# Reshaping a nanobody surface against a DUF192 domain protein

The target is a DUF192 domain-containing protein from Aeromicrobium, a small domain with many arginines. The binder is a nanobody, a single antibody domain that usually meets its target through three loops, CDR1, CDR2 and CDR3. The starting design was a complete nanobody, but how it sat on the target was unclear: modelling gave no placement that could be trusted, so its contacts could not be named. Everything below, structures and outcomes alike, was computed at the modelled interface and not measured in a laboratory.

Residues are numbered sequentially along each chain.

Target sequence: MTRLIVDGRDVAPVEIADTARSRRRGLLGRDGIDGALWLRPCRHVHGLRMRFDLDIAHVTRSGHVIAVDVLRRNRLGSFQRGTASIIEAERGAFEQWGLVAGSHVAAEPAS

Starting binder sequence: EVQLVESGGGLVQAGGSLRLSCVASGITISGLLLAWYRQPPGNERDWVATILDDFTAYADSVKGRFTVSRDNAKNTLYLQMNSLEPEDTATYYCWDNPNMIWGQGTLVTVSS

Co-folded model of the target and the binder:
């Protein structure tokens, strides 16, 4: 199982969406997620027809978090210059993980 | 093969209007998050507008002047640009979020 690493800490499972189909689908049809979904590459996301609100993180190509935001259901996500990928999680999850603007993030196999 | 082809650019006087088109092939645009970006000379590409279904969003610099729309029957994305200013001079690109595909761009030059 792939793990989300935030500033060197293993905080949650992470699913990788790296195909056009998986990026288009995102979290549609779900009532939640255990951990995070990492859409890469990805520059924009949306909450249209979602069943729950999201925390989203804008991540550079090098793994630096340049912005975090709440994406409410039935809204388009913000644009952030420099975004190469986006991490989505249930609203409130980033606070629990200490994932903030300035964090470094990675995806690693479980140890 | 997914392709996006922009057209409708050209030279226009300040205060004028242009309508850009982006014809998609190899995908159906209905239900896709699509966007317009622009690259001013010597600068990075900047976001202009995004559309998904009936929802739209615009950069502050173009709100009230530009309108993004689509025609699903023609598989085409549009950008209506009104009240053009010299600062709108750029190459305009359409962009398909799920496939991460750019078009080749169409040049818009706004003269004063």
């Amino acid at each position: 199982m792939t793990r989300l690493i935030v500033d060197g800490r293993d905080v949650a499972p992470v699913e990788i969406a790296d195909t056009a189909r998986s990026r288009r689908r995102g979290l549609l049809g779900r009532d939640g997620i255990d951990g995070a979904l990492w859409l890469r590459p990805c520059r924009h996301v949306h909450g249209l027809r979602m069943r729950f609100d999201l925390d989203i993180a804008h991540v550079t190509r090098s793994g630096h978090v340049i912005a975090v935001d709440v994406l409410r259901r039935n809204r388009l996500g913000s644009f952030q210059r420099g975004t190469a990928s986006i991490i989505e999680a249930e609203r409130g999850a980033f606070e629990q993980w200490g994932l903030v603007a300035g964090s470094h993030v990675a995806a690693e196999p479980a140890s | 093969e997914v392709q996006l082809v922009e057209s409708g650019g050209g030279l226009v006087q300040a205060g004028g209007s242009l309508r850009l088109s982006c014809v998609a092939s190899g995908i159906t645009i209905s239900g896709l998050l699509l966007a317009w970006y622009r690259q001013p000379p010597g600068n990075e590409r900047d976001w202009v507008a995004t559309i998904l279904d009936d929802f739209t969003a615009y950069a502050d610099s173009v709100k009230g002047r530009f309108t993004v729309s689509r025609d699903n029957a023609k598989n085409t994305l549009y950008l209506q640009m009104n009240s053009l200013e010299p600062e709108d001079t750029a190459t305009y690109y359409c962009w398909d979020n799920p496939n991460m595909i750019w078009g080749q761009g169409t040049l818009v030059t706004v003269s004063s």

## 1. L52F

Leu52 lies in CDR2 of the binder. The substitution exchanged its branched, nonpolar side chain for the larger aromatic ring of phenylalanine. With the starting pose unsettled, no contact could be assigned to Leu52.

Affinity for the target after L52F: predicted to be reduced. The starting design stayed the current lead. Phe52 had no dependable placement either, so the contacts do not explain the loss.

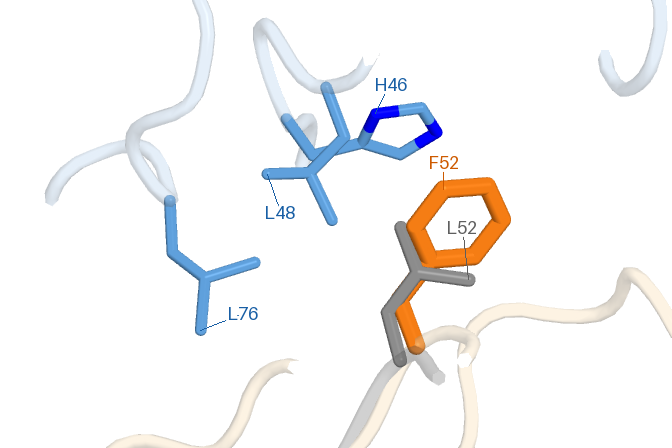
Close-up of L52F with target residues His46, Leu48 and Leu76; the old side chain is gray, the new one orange and the target blue. The close-ups each come from a single predicted structure, whose polar contacts are dashed; the discussion ignores those that don't recur across predictions.

## 2. T56K/N97E

This mutant carried two substitutions. In CDR2, the small polar Thr56 became a long, positively charged lysine; in CDR3, the neutral amide Asn97 became a negatively charged glutamate. Neither original residue had a contact that could be relied on.

Tagged T56K/N97E, the binder was now predicted to bind the target about as before, and the current lead was kept. The new side chains could not be placed with confidence. Because the two changes came together, opposing effects could have cancelled, and neither can be called neutral by itself.

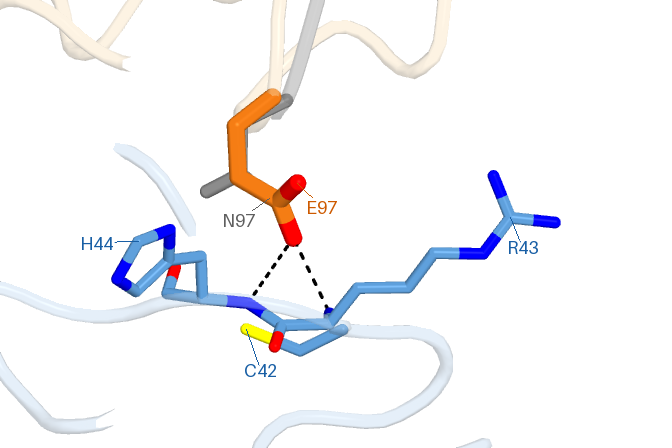
Close-up of N97E with target residues Cys42, Arg43 and His44.

## 3. D53E

Asp53, also in CDR2, became glutamate. This kept the negative charge and made the side chain one carbon longer. What Asp53 touched was unknown.

The D53E variant should, by prediction, bind the target about as well as the current lead, which was not replaced. No trustworthy contact appeared for Glu53. The similarity of the two side chains may be why so little changed.

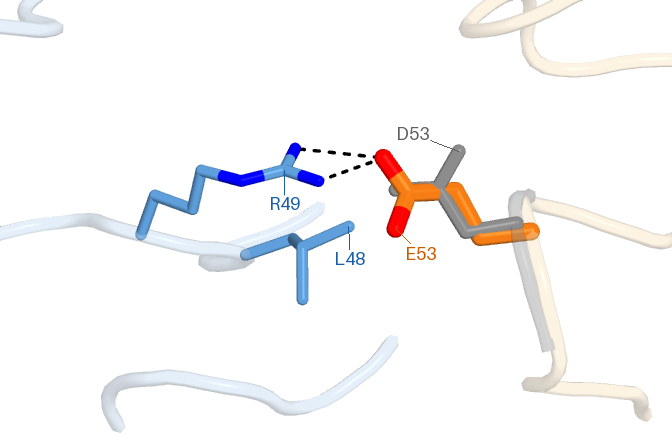
Close-up of D53E with target residues Leu48 and Arg49.

## 4. L33D

In CDR1, the nonpolar Leu33 was replaced by aspartate, which is shorter and negatively charged. Leu33 had no defined partner on the target at this stage.

With L33D applied to the binder, binding was predicted to go down, and the current lead stood. Asp33 could not be placed reliably, so the contacts are silent on the cause. The substitution did remove a greasy side chain and add a charge, either of which could matter.

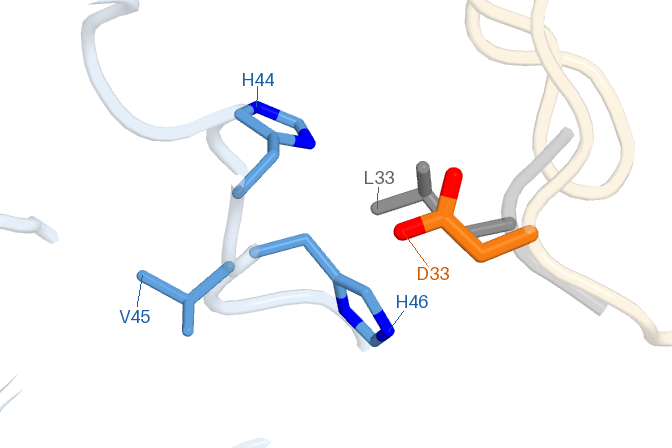
Close-up of L33D with target residues His44, Val45 and His46.

## 5. T50R

Thr50 sits at the start of CDR2. Arginine replaced its small hydroxyl-bearing side chain with a long, positively charged one. Again, no contact of the original residue could be stated.

Affinity for the target after T50R: reduced, according to the prediction. The current lead was unchanged. Arg50 gave no reliable pose, and the contacts offer no explanation.

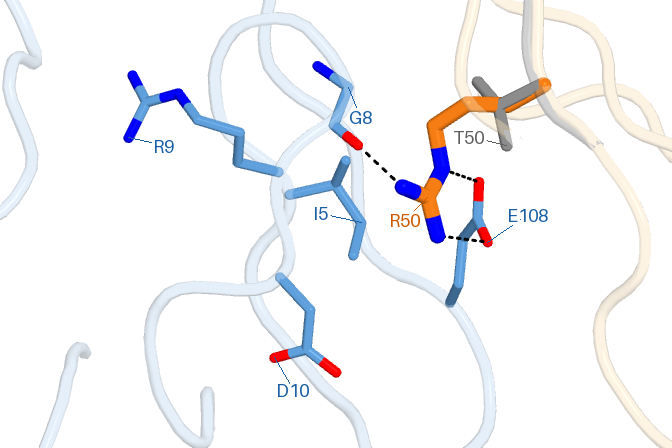
Close-up of T50R, with the old binder laid onto the new pose, and target residues Ile5, Gly8, Arg9, Asp10 and Glu108.

## 6. A57M/P98L

Two substitutions were made together. Ala57, at the end of CDR2, became methionine, a longer and flexible nonpolar residue. Pro98, in CDR3, became leucine, replacing a rigid ring with a branched nonpolar chain. Neither Ala57 nor Pro98 had a contact that could be trusted.

Tagged A57M/P98L, the binder was now predicted to bind the target more readily, and this mutant became the current lead. It also had a pose clear enough to read. Met57 rested against the target's Leu76. Leu98 lay against Ala20, Arg23 and Arg24, and its backbone hydrogen-bonded to Arg23. The added nonpolar contact probably helped, but the pair was not separated, so the credit cannot be divided.

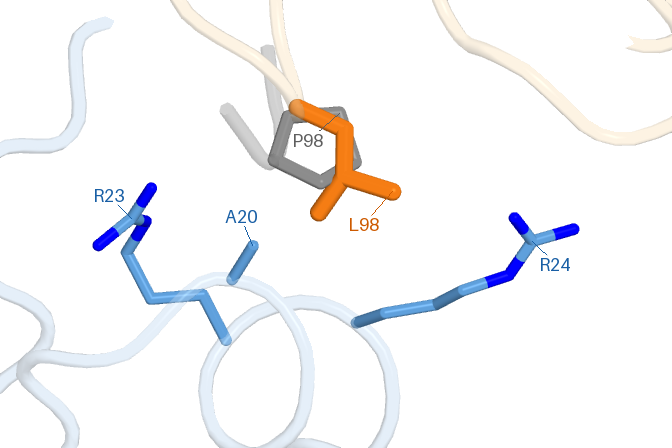
Close-up of P98L with target residues Ala20, Arg23 and Arg24.

## 7. S30E

Ser30 is in CDR1. In the current lead it sat at the edge of the interface, only just reaching the target's Arg24. The substitution put a longer, negatively charged glutamate there.

The S30E variant should bind the target about as well as the current lead, on the model's estimate, and it was not carried forward. Glu30 formed no lasting contact with the target. Opposite charges attract, but here no pairing with Arg24 was seen, which fits the flat result.

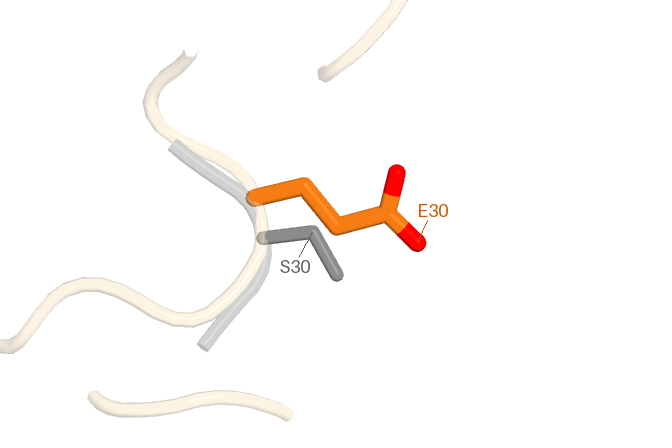
Close-up of S30E, where no target residue is close enough to be drawn.

## 8. L52E

Position 52 was revisited, now with a readable pose. Leu52 nestled against the target's His46, Leu48 and Leu76. Glutamate replaced this nonpolar side chain with a charged one.

With L52E applied to the binder, binding was predicted to go down by a large margin. The current lead was retained. The mutant had no dependable pose, so the contacts of Glu52 cannot be given. A likely reason is that a negative charge is poorly suited to a place beside two leucines.

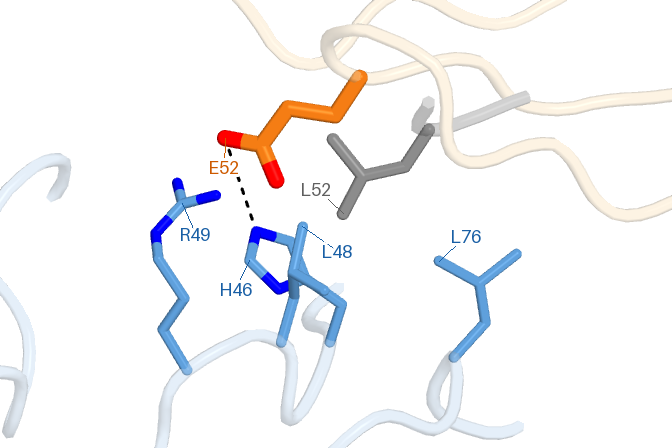
Close-up of L52E with target residues His46, Leu48, Arg49 and Leu76.

## 9. N97S

Asn97 in CDR3 used its side chain to hydrogen-bond to the backbone of the target's His44. Serine is also polar, but it is shorter and has a hydroxyl in place of the amide.

Affinity for the target after N97S: predicted to be reduced. The current lead remained in place. No trustworthy pose was found for Ser97. The shorter side chain may be unable to replace the asparagine's hydrogen bond.

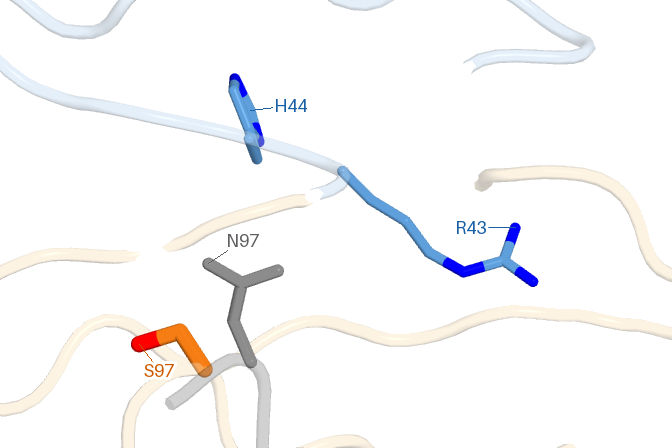
Close-up of N97S with target residues Arg43 and His44.

## 10. F55L

Phe55, in CDR2, lay against Leu48, Asn74 and Leu76 of the target. Leucine kept the nonpolar character but was smaller and lacked the aromatic ring.

Tagged F55L, the binder was now predicted to bind the target far more readily, and it became the current lead. Leu55 touched Arg75 and Leu76, while the contacts with Leu48 and Asn74 were gone. The contact list is no longer than before, so it does not account for so large a gain; a smaller side chain may simply fit better here.

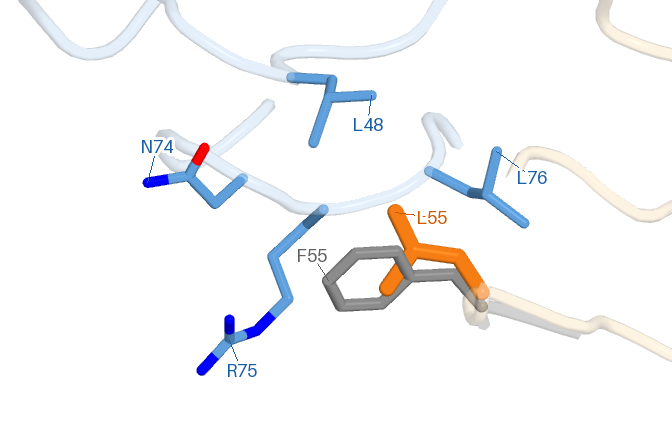
Close-up of F55L with target residues Leu48, Asn74, Arg75 and Leu76.

## 11. T50F

Thr50 both hydrogen-bonded to the target's His44 and lay against it. Phenylalanine brought a large aromatic ring with no group able to form that bond.

The T50F variant should bind the target far less tightly than the current lead, by prediction, so the lead was kept. Phe50 contacted His44 and Phe79. Elsewhere, the binder's Tyr37 gained a hydrogen bond to His44 and Asn97 came up against the same residue, but Leu98 lost its contact with Arg23. The ring's extra bulk probably disturbed the fit, a reading that would also suit the larger arginine tried here earlier.

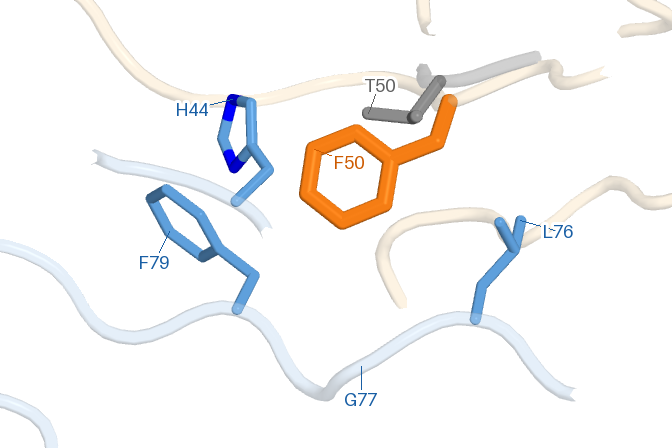
Close-up of T50F with target residues His44, Leu76, Gly77 and Phe79.

## 12. L98Q

Leu98 in CDR3 still lay against Ala20, Arg23 and Arg24, with its backbone hydrogen-bonded to Arg23. Glutamine is similar in length but ends in a polar amide.

With L98Q applied to the binder, binding was predicted to go down. The current lead did not change. Gln98 hydrogen-bonded to Arg24 and stayed against it, but the contacts with Ala20 and Arg23 were lost. The new hydrogen bond apparently did not make up for the lost nonpolar contact.

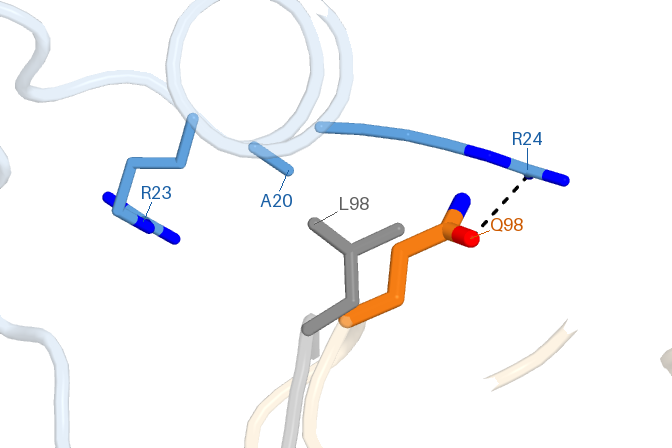
Close-up of L98Q with target residues Ala20, Arg23 and Arg24.

## 13. L98K

The same leucine, with the same contacts, was then replaced by lysine, which is long and positively charged.

Affinity for the target after L98K: predicted to be greatly reduced. The current lead was kept. Lys98 lay along Arg24, placing two positive charges close together, and their repulsion is a likely part of the loss. Other contacts shifted too. Thr50 lost its hold on His44 and Trp95 its contact with Arg43, while Tyr37 gained a hydrogen bond to His44 and Met57 reached Gly77.

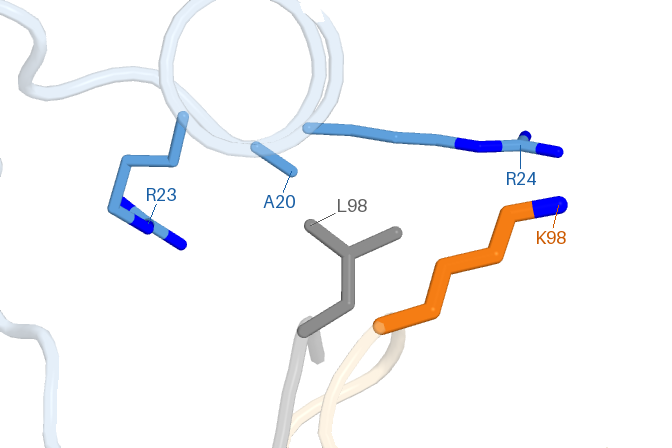
Close-up of L98K with target residues Ala20, Arg23 and Arg24.

## 14. L55W

Leu55 in CDR2 touched Arg75 and Leu76 of the target. Tryptophan put the largest of the natural side chains in its place.

Tagged L55W, the binder was now predicted to bind the target far less readily, and the current lead stood. Trp55 met Leu48, Asn74 and Leu76, the same three residues Phe55 had touched, and no longer contacted Arg75. As with phenylalanine, a bulky ring seems to suit this spot less well than leucine.

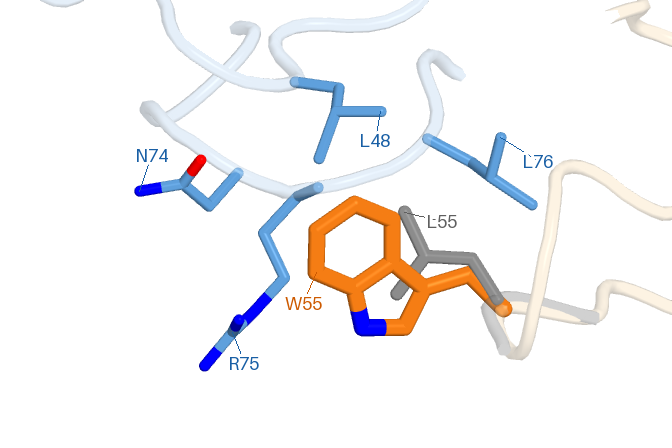
Close-up of L55W with target residues Leu48, Asn74, Arg75 and Leu76.

## 15. N97V

Asn97 still held the backbone of His44 through its side-chain hydrogen bond. Valine is nonpolar and cannot form such a bond.

The N97V variant should, on this prediction, bind the target far less tightly than the current lead, which was retained. Val97 had no reliable pose. Loss of the hydrogen bond is the simplest explanation, and it agrees with the weaker prediction for serine.

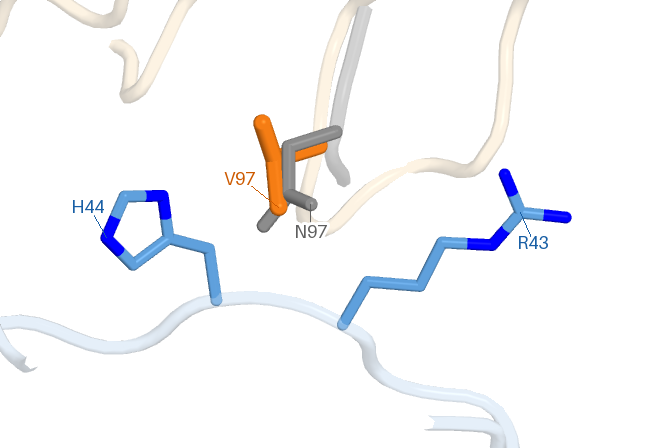
Close-up of N97V with target residues Arg43 and His44.

## 16. M100Y

Met100, late in CDR3, rested against the target's Pro41. Tyrosine replaced its flexible chain with an aromatic ring bearing a hydroxyl.

With M100Y applied to the binder, binding was predicted to go up by a large margin, and this mutant became the current lead. Tyr100 contacted Pro41 and Cys42, and its side chain hydrogen-bonded to the backbone of Cys42. Thr50 also reached Leu76, and Trp102 reached Arg43. Tyrosine's mix of aromatic surface and a polar group probably accounts for part of the gain.

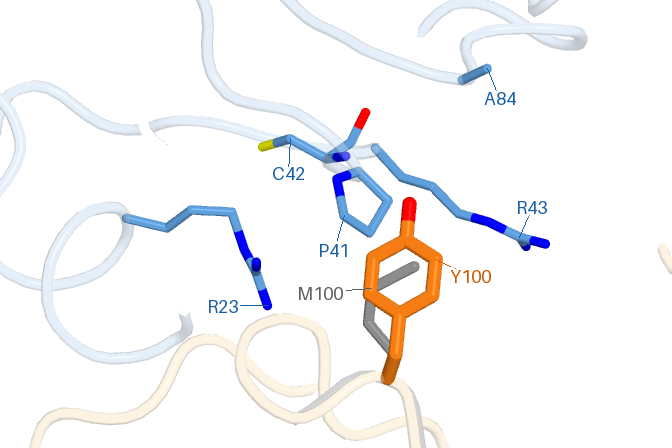
Close-up of M100Y with target residues Arg23, Pro41, Cys42, Arg43 and Ala84.

## The final design

The best design overall was the M100Y mutant, which carries F55L, A57M, P98L and M100Y relative to the start. It was predicted to bind far better than the starting design, with a confidently modelled interface.

Final binder sequence: EVQLVESGGGLVQAGGSLRLSCVASGITISGLLLAWYRQPPGNERDWVATILDDLTMYADSVKGRFTVSRDNAKNTLYLQMNSLEPEDTATYYCWDNLNYIWGQGTLVTVSS

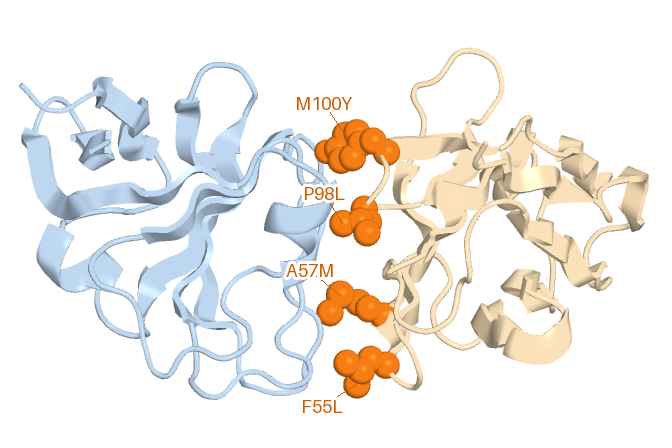
The whole final complex, with the target pale blue, the binder pale orange and the side chains that differ from the start shown as orange spheres.

## What this target wants from a binder

The predictions favor a CDR2 that is nonpolar but not bulky where it meets the target's Leu48 and Leu76. Leucine was best of those tried at binder positions 52 and 55: phenylalanine was worse at both, as were glutamate at 52 and tryptophan at 55. Position 50 favors the small, polar threonine, which bonds to His44, over phenylalanine or arginine. Met57 touches Leu76, but its value was never tested apart from P98L.

In CDR3, leucine at 98 suits the patch formed by Ala20, Arg23 and Arg24. Glutamine was worse there and lysine much worse, so added positive charge beside these arginines is best avoided. Asn97 should be kept for its bond to the backbone of His44, since serine and valine both lost ground. Tyrosine at 100 is favored over methionine, beside Pro41 and Cys42.

The framework contributes as well. Glu44 and Asp46 form salt bridges with Arg81, Tyr37 and Trp47 lie against Phe79, and Tyr37 also bonds to Arg43. These residues were never varied, so keeping them is a sensible precaution and not a tested rule.